# Mutations in an antibody Fv modelled against UPF0235 protein AUK55_01525

The target is UPF0235 protein AUK55_01525 from Thermodesulfobacteriota.

Target sequence: MSGWPCLRATEAGVLLELAIQPRAGGNGIVGLHDGVLKVRLTAPPVEGAANKACIQLLAKTFGVPKSRITLLKGAKARRKTVFLAQLARVDAERILDHLNLER

Starting Fv, numbered sequentially along each chain: VH: QVQLVQSGAEVVKPGASVKVSCKASGYIFILYRMHWVRQAPGQGLEWIGSILPYDGKTNYAQKFQGRATLTVDTSISTAYMELSRLRSDDTAVYYCTRTAKNEGEDEDVWGKGTTVTVSS VL: DIVMTQTPLSLSVTPGQPASISCKSSQSVLDSDGTYYLSWYLQKPGQSPQSLIYKASNRASGVPDRFSGSGSGTDFTLKISRVEAEDVGVYYCGQNLGAILTFGSGTKVEIK

Here is the predicted structure of the unmutated complex.
């Protein structure tokens, strides 16, 4: 029933598959591409800076404190798996639906 | 290669406590609830309780409330079940199990069991 | 609490013949995600339970395709298309819709 294949429900929260476009003109969620959420960041391609900016953008977007966001995979890669603790899948879907993103 | 490796058999006296461990590997430990189930000789499966490793929150069957204590150590991906004030009808095989609750994950996984014998 | 009622309690099968086991839950095991959280387990003599079917119809790794799970709502069925000697044991259904896991009483399958 989900139109967001980048999301995966777990008993502890939701997993998010995303791809980072660094050094963009602005921070934002771009849309769904090949089952992955494309995210653009102004942060330079310095590894730690992009990761911090990603977590901050996701915290703001999903209304989840940064302490509940964990980068599980892809610390050194554009493709990342992020865990958003204590967030229901349906709430994450609702938030993404309201962003009016290209799918 | 999901594995749940349990601690060895225990023989204990009535009134004592026992603590069984369950070490998980092959998956992200904090994302899956761990359940504890026992089976007395010749009997079916009896749920004891569960714990979510991310936040340590527990649920217990009413029968075990106040006697069973479930904990985790996430640094070593290990779950523990402690049962206190043991009596002879607590003699059973105790299992840990991770269920296929998470979206897109494969099968339920069971430990091999830990035999606990309560003898006078 | 969700009560799982499993029938029959025992089943004696001629090798090569089909077998069918019923599991009925006292209330729906359908989650808001559209998935039935209903599992089947096999406990062979002297062994721990092993996963057979998860999420009502998915075979666990290494499980032969002669095993199939089906059902919806509160009524679920495990079918074995051709029972073999290695299939002897006790079959359990279980549900884990919430933070609680409950089981049927088991069905002992024997070869006659």
């Amino acid at each position: 029933m989900s139109g967001w294949p980048c999301l995966r429900a777990t008993e502890a929260g939701v997993l998010l598959e995303l791809a980072i476009q660094p050094r963009a003109g602005g921070n934002g969620i771009v849309g769904l591409h090949d089952g992955v959420l494309k995210v653009r960041l102004t942060a330079p391609p310095v590894e730690g800076a992009a990761n911090k900016a990603c977590i901050q953008l996701l915290a703001k977007t999903f209304g989840v404190p940064k302490s509940r966001i964990t980068l599980l995979k892809g610390a050194k890669a554009r493709r990342k798996t992020v865990f958003l603790a204590q967030l229901a899948r349906v709430d994450a879907e609702r938030i993404l639906d309201h962003l009016n993103l290209e799918r | 290669q999901v594995q749940l490796v349990q601690s060895g058999a225990e023989v204990v006296k009535p009134g004592a406590s026992v603590k069984v461990s369950c070490k998980a590997s092959g998956y992200i430990f904090i994302l899956y609830r761990m359940h504890w189930v026992r089976q007395a000789p010749g009997q079916g499966l009896e749920w004891i309780g569960s714990i979510l490793p991310y936040d340590g929150k527990t649920n217990y069957a009413q029968k075990f409330q106040g006697r069973a204590t479930l904990t985790v150590d996430t640094s070593i991906s290990t779950a523990y079940m402690e049962l206190s004030r043991l009596r002879s009808d607590d003699t059973a095989v105790y299992y840990c199990t991770r269920t296929a609750k998470n979206e897109g994950e494969d099968e339920d996984v069971w430990g091999k069991g830990t035999t606990v014998t309560v003898s006078s | 609490d969700i009560v799982m009622t499993q029938t029959p309690l025992s089943l004696s099968v001629t090798p090569g013949q089909p077998a069918s086991i019923s599991c009925k839950s006292s209330q729906s095991v359908l989650d808001s995600d559209g998935t039935y959280y209903l599992s089947w387990y096999l406990q062979k003599p002297g062994q721990s339970p092993q996963s057979l079917i998860y999420k009502a119809s998915n075979r666990a790794s290494g499980v032969p395709d002669r095993f199939s799970g089906s059902g919806s709502g509160t009524d679920f069925t495990l079918k074995i298309s051709r029972v073999e000697a290695e299939d002897v044991g006790v079959y359990y259904c279980g549900q884990n819709l919430g933070a609680i896991l409950t089981f049927g009483s088991g069905t002992k399958v024997e070869i006659k």

Every structure here is computed, and every binding outcome is a prediction with no measurement behind it.

1. With serine in place of heavy-chain Tyr54 (CDR-H2) and isoleucine in place of light-chain Thr35 (CDR-L1), the predicted interface is about as stable as before. Tyrosine lies against target Ala12, Phe83 and Ala85, whereas serine reaches only Phe83. Heavy-chain Ile28 and Ile30 gain contacts with target Leu72 and Phe83, and heavy-chain Arg33 loses a backbone hydrogen bond to target Glu11, so gains and losses may cancel. Neither residue at light-chain 35 engages the target. The starting design remains the template.

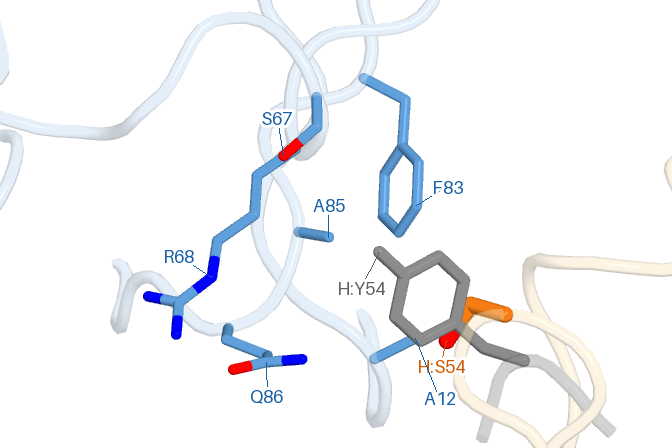
Serine in place of heavy-chain Tyr54 near target Ala12, Phe83 and Ala85, with the old side chain gray, the new one orange and target residues blue. Each close-up shows one of several predicted models, with close polar atoms joined by dashes; the text follows the consensus of the predictions, so the two can differ.

2. With threonine in place of heavy-chain Ile28 (CDR-H1), serine in place of Tyr54 and asparagine in place of Asp55, the mutant is predicted to outperform the template. Thr28 rests against target Leu72, which isoleucine only grazes. Ser54 again keeps just Phe83, and position 55 stays at the fringe of target Gln86. Heavy-chain Ile30 gains target Thr70 and Phe83, and Leu31 gains Leu72, although heavy-chain Glu105 loses its salt bridge to target Arg8. Smaller side chains may let CDR-H1 settle onto this largely hydrophobic strand surface, but no single mutation can be credited. This mutant becomes the template.

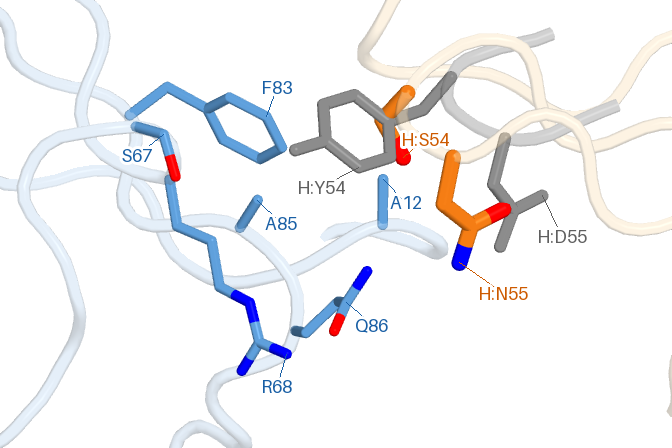
Serine in place of heavy-chain Tyr54 and asparagine in place of Asp55, with target Ala12, Phe83, Ala85 and Gln86.

3. The heavy chain receives glutamate in place of Leu31 (CDR-H1), aspartate in place of Asn55 and leucine in place of Asn102 (CDR-H3). Severe impairment of binding is predicted, and the mutant cannot be placed reliably on the target. In the template, Leu31 sits against target Leu15, Leu72 and Phe83, a greasy patch ill suited to a carboxylate. Asn102 touches target Thr10 and hydrogen-bonds to the Glu11 backbone, which a leucine side chain cannot do. Either change could be responsible, whereas Asp55 merely restores the starting residue. The template is kept.

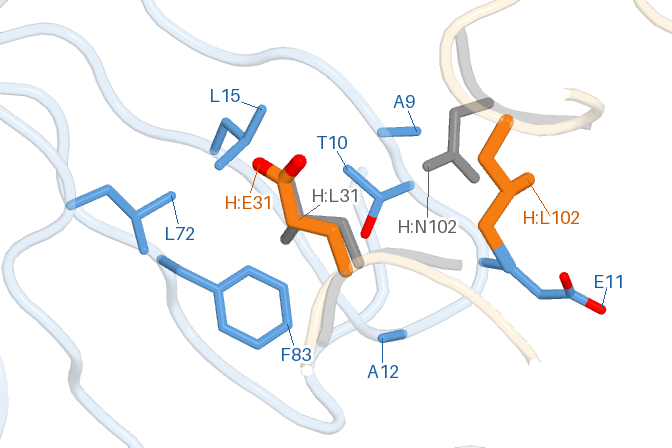
Glutamate in place of heavy-chain Leu31 and leucine in place of Asn102, with target Thr10, Glu11, Leu15, Leu72 and Phe83.

4. The mutant with serine in place of heavy-chain Ala100 (CDR-H3) and valine in place of light-chain Leu97 (CDR-L3) is judged better than the template in predicted binding. Neither position holds a steady target contact, before or after. Heavy-chain Arg33 now lies against target Glu11 but gives up its backbone hydrogen bond to that residue. The contacts do not clearly explain the gain. Both mutations are carried forward.

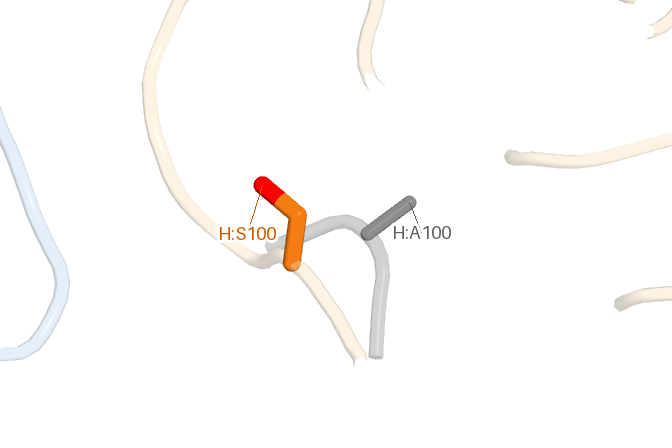
Serine in place of heavy-chain Ala100, with no target residue close enough to draw.

5. With lysine in place of heavy-chain Asn102 and aspartate in place of Glu103, the modelled interface is plausibly less stable. Lysine runs along target Ala9, Thr10 and Glu11 but lacks asparagine's hydrogen bond to the Glu11 backbone. Aspartate retains glutamate's hydrogen bonds to target Ala9 and salt bridge to Arg89, yet loses the close packing against Arg89 and a backbone hydrogen bond to Arg8. A salt bridge from heavy-chain Asp106 to target Arg8 also disappears. CDR-H3 seems to depend on precise polar geometry along this strand. The template is unchanged.

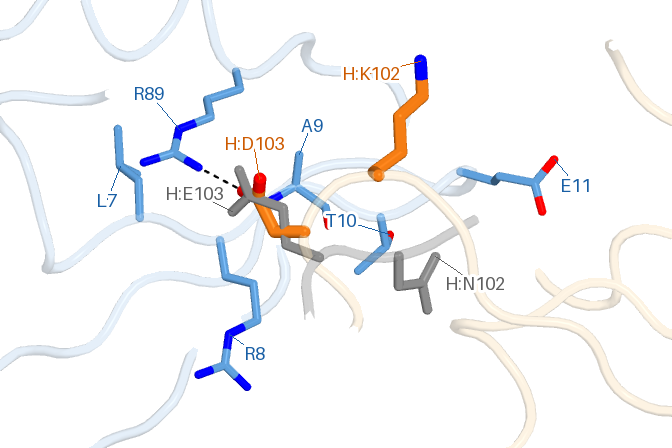
Lysine in place of heavy-chain Asn102 and aspartate in place of Glu103, beside target Arg8, Ala9, Thr10, Glu11 and Arg89.

6. With aspartate in place of light-chain Tyr36 (CDR-L1) and histidine in place of Asn96 (CDR-L3), the binder is expected to outperform the template. Neither the old nor the new residues engage the target steadily, and no contact changes elsewhere. An indirect effect on the neighboring loops is possible, but the contacts offer no explanation. This mutant becomes the template.

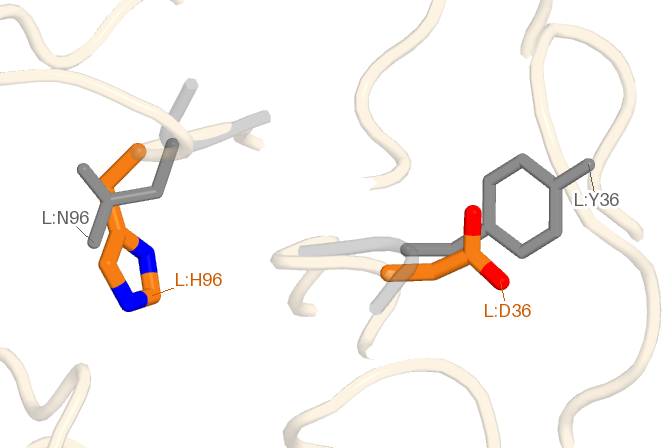
Aspartate in place of light-chain Tyr36 and histidine in place of Asn96, with no target residue within drawing range.

7. The heavy chain takes glutamine in place of Leu52 (CDR-H2) and glutamate in place of Asp106 (CDR-H3). Impaired binding is predicted. Position 52 still meets target Ala12, and position 106 still forms a salt bridge with target Arg8. Heavy-chain Ile30 gains target Leu72, while Arg33 no longer lies against target Glu11. A polar amide may suit the methyl group of Ala12 less well than leucine does, although the longer acid could also contribute. Neither mutation is retained.

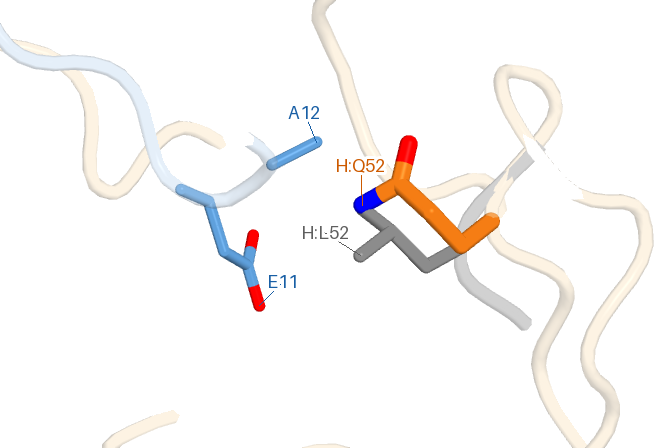
Glutamine in place of heavy-chain Leu52, beside target Glu11 and Ala12.

8. The mutant with arginine in place of heavy-chain Ser54 and serine in place of Lys101 (CDR-H3) is judged far worse in predicted binding, and its position on the target is uncertain. In the template, Ser54 touches target Phe83 and Lys101 lies along target Glu11. Serine at 101 gives up both reach and a positive charge beside that acid. Arginine at 54 would bring charge to a hydrophobic surface; bulk alone is a less likely cause, since tyrosine fits there in the starting design. The template stands.

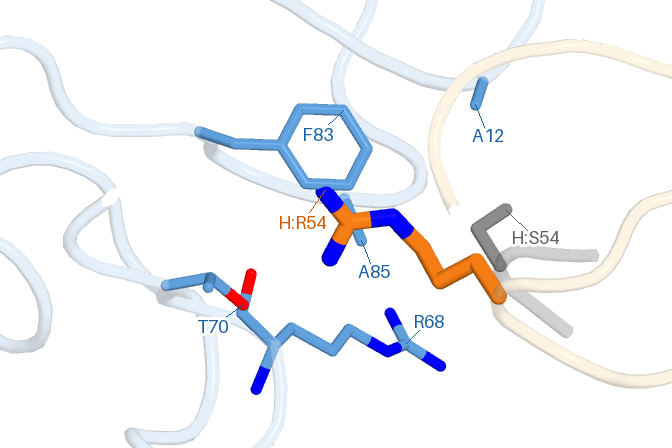
Arginine in place of heavy-chain Ser54, laid onto the template's pose, with target Ala12, Arg68, Thr70, Phe83 and Ala85.

9. With threonine in place of heavy-chain Leu52 and valine in place of Gly104 (CDR-H3), the predicted interface is much less stable, and no dependable binding arrangement emerges. Threonine is shorter and more polar than the leucine that covers target Ala12. Gly104 has no steady target contact, but its flexibility may help position the adjacent Glu103, and a branched valine would restrict it. The template is kept.

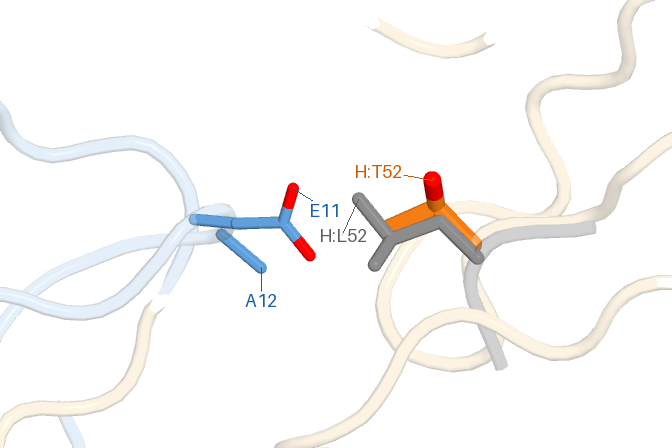
Threonine in place of heavy-chain Leu52, with target Glu11 and Ala12.

10. With serine in place of heavy-chain Leu31 and arginine in place of Asn102, the binder is predicted to fall far short of the template and cannot be placed with confidence. Serine is probably too small and polar to cover target Leu15, Leu72 and Phe83. Arginine, like lysine in mutant 5, may be too long to reproduce asparagine's hydrogen bond to the target Glu11 backbone. Both mutations are dropped.

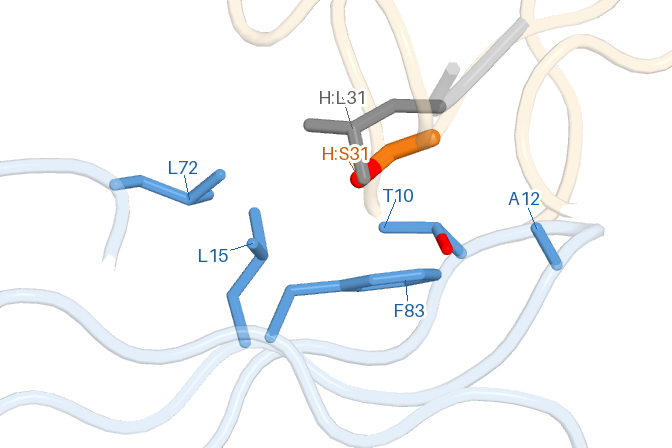
Serine in place of heavy-chain Leu31, with target Leu15, Leu72 and Phe83.

11. The heavy chain receives histidine in place of Arg33 (CDR-H1), methionine in place of Leu52 and asparagine in place of Ser54. A large impairment of binding is predicted. Arginine's salt bridge and packing with target Glu11 give way to a hydrogen bond from histidine. Met52 keeps target Ala12, and Asn54 touches Ala12 as well as Phe83. Loss of the charge pair is the most evident explanation, though it is not tested alone. The template is unchanged.

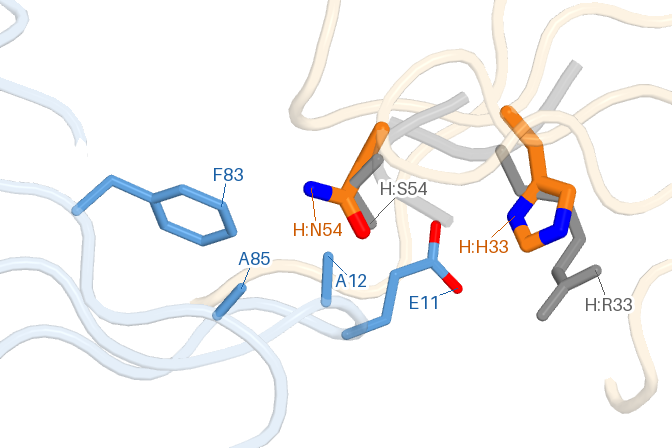
Histidine in place of heavy-chain Arg33 and asparagine in place of Ser54, near target Glu11, Ala12 and Phe83.

12. The mutant with aspartate in place of both heavy-chain Lys101 and Glu103 is judged far worse in predicted binding, with no reliable placement. Asp101 would put a negative charge beside target Glu11, where lysine lies in the template. Asp103 shortens the side chain that reaches target Arg89. Because mutant 5 still docks with Asp103, repulsion at 101 is the likelier cause of the larger loss. The template stands.

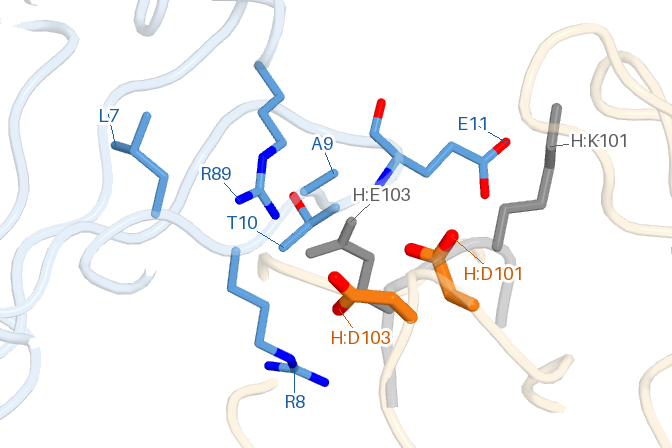
Aspartate in place of heavy-chain Lys101 and Glu103, laid onto the template's pose, with target Arg8, Ala9, Glu11 and Arg89.

13. With leucine in place of heavy-chain Ile30 (CDR-H1), tyrosine in place of Leu52 and methionine in place of Lys101, the modelled interface is much less stable and its geometry is unresolved. The original residues touch target Phe83, Ala12 and Glu11, respectively. Leucine shifts the branching at 30, tyrosine may crowd Ala12, and methionine approximates lysine's length without its charge. These effects cannot be separated, and none of the mutations is kept.

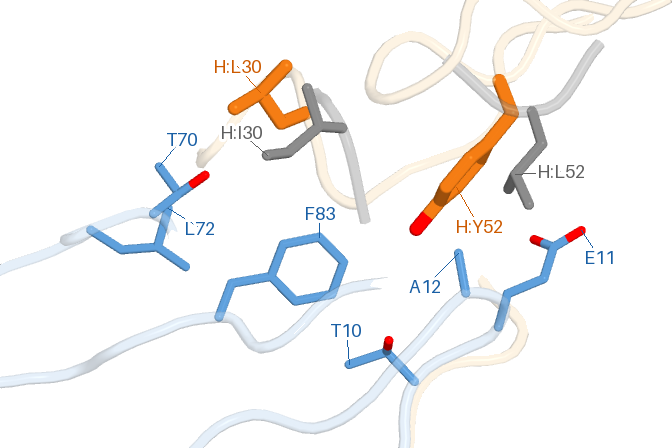
Leucine in place of heavy-chain Ile30 and tyrosine in place of Leu52, with target Glu11, Ala12, Leu72 and Phe83.

14. With leucine in place of heavy-chain Ile30 and isoleucine in place of Leu52, the binder is predicted to underperform the template by a wide margin. Position 30 trades target Phe83 for Thr70, position 52 now only brushes target Ala12, and heavy-chain Asp106 loses its salt bridge to target Arg8. Both mutations exchange isomers, which suggests that shape matters beyond hydrophobicity at one or both sites. The template is kept.

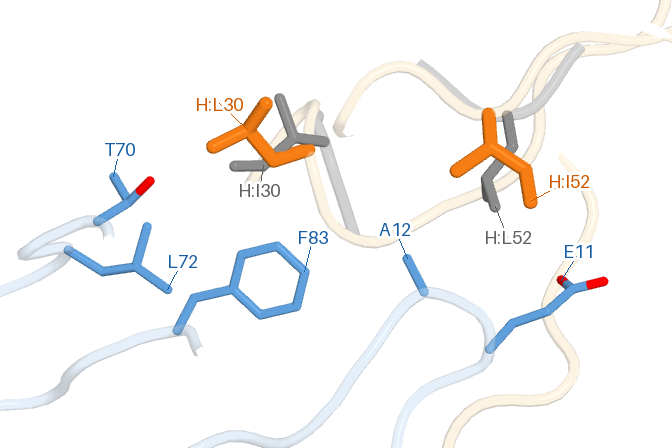
Leucine in place of heavy-chain Ile30 and isoleucine in place of Leu52, with target Ala12, Thr70 and Phe83.

15. The heavy chain takes tryptophan in place of Leu31 and histidine in place of Glu103. Severe impairment of binding is predicted, and the mutant finds no trustworthy position on the target. Tryptophan may be too large for leucine's seat on target Leu15, Leu72 and Phe83. Histidine removes the acid that pairs with target Arg89 and could disturb the hydrogen bonds to Arg8 and Ala9. Neither mutation is retained.

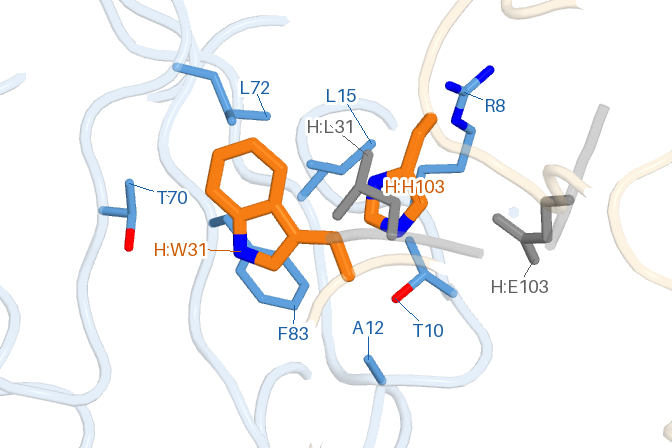
Tryptophan in place of heavy-chain Leu31 and histidine in place of Glu103, with target Arg8, Leu15, Leu72 and Phe83.

The best design overall is mutant 6, which has a confidently modelled interface and is predicted to bind far better than the starting Fv. It carries heavy-chain Thr28, Ser54, Asn55 and Ser100, and light-chain Asp36, His96 and Val97.

Final Fv: VH: QVQLVQSGAEVVKPGASVKVSCKASGYTFILYRMHWVRQAPGQGLEWIGSILPSNGKTNYAQKFQGRATLTVDTSISTAYMELSRLRSDDTAVYYCTRTSKNEGEDEDVWGKGTTVTVSS VL: DIVMTQTPLSLSVTPGQPASISCKSSQSVLDSDGTDYLSWYLQKPGQSPQSLIYKASNRASGVPDRFSGSGSGTDFTLKISRVEAEDVGVYYCGQHVGAILTFGSGTKVEIK

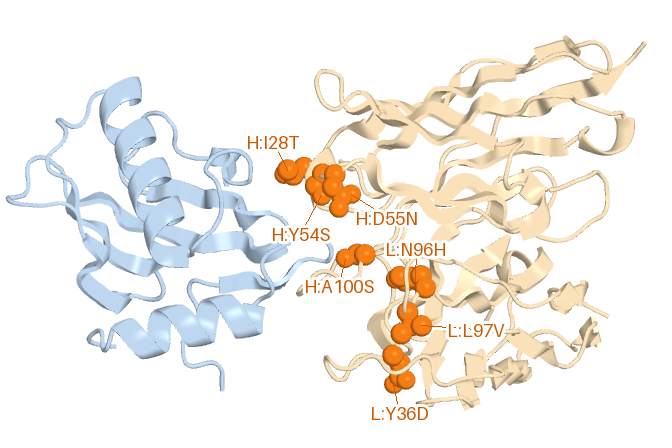
The final complex, with the target pale blue, the binder pale orange and side chains that differ from the start as orange spheres.

The predictions favor a heavy chain that engages two kinds of target surface. On the hydrophobic patch of target Leu15, Leu72 and Phe83, they favor medium-sized aliphatic side chains at heavy-chain Ile30 and Leu31, flanked by the smaller Thr28 and Ser54, with Leu52 covering nearby target Ala12. Along target Arg8 to Glu11, they favor matched charges and backbone hydrogen bonds. Heavy-chain Arg33 and Lys101 meet target Glu11, and Asn102 bonds to its backbone. Heavy-chain Glu103 bonds to target Arg8 and Ala9 and pairs with Arg89, while Asp106 pairs with Arg8. Mutations outside the contact surface, including those in the light chain, can also improve predicted binding for reasons that remain unclear.

The predictions disfavor charged, very small or bulky residues at heavy-chain 31, altered shape at 30 or 52, loss of positive charge at 33 or 101, and replacement of Asn102 or Glu103. Every mutant combines several mutations, so these preferences for individual positions remain inferences.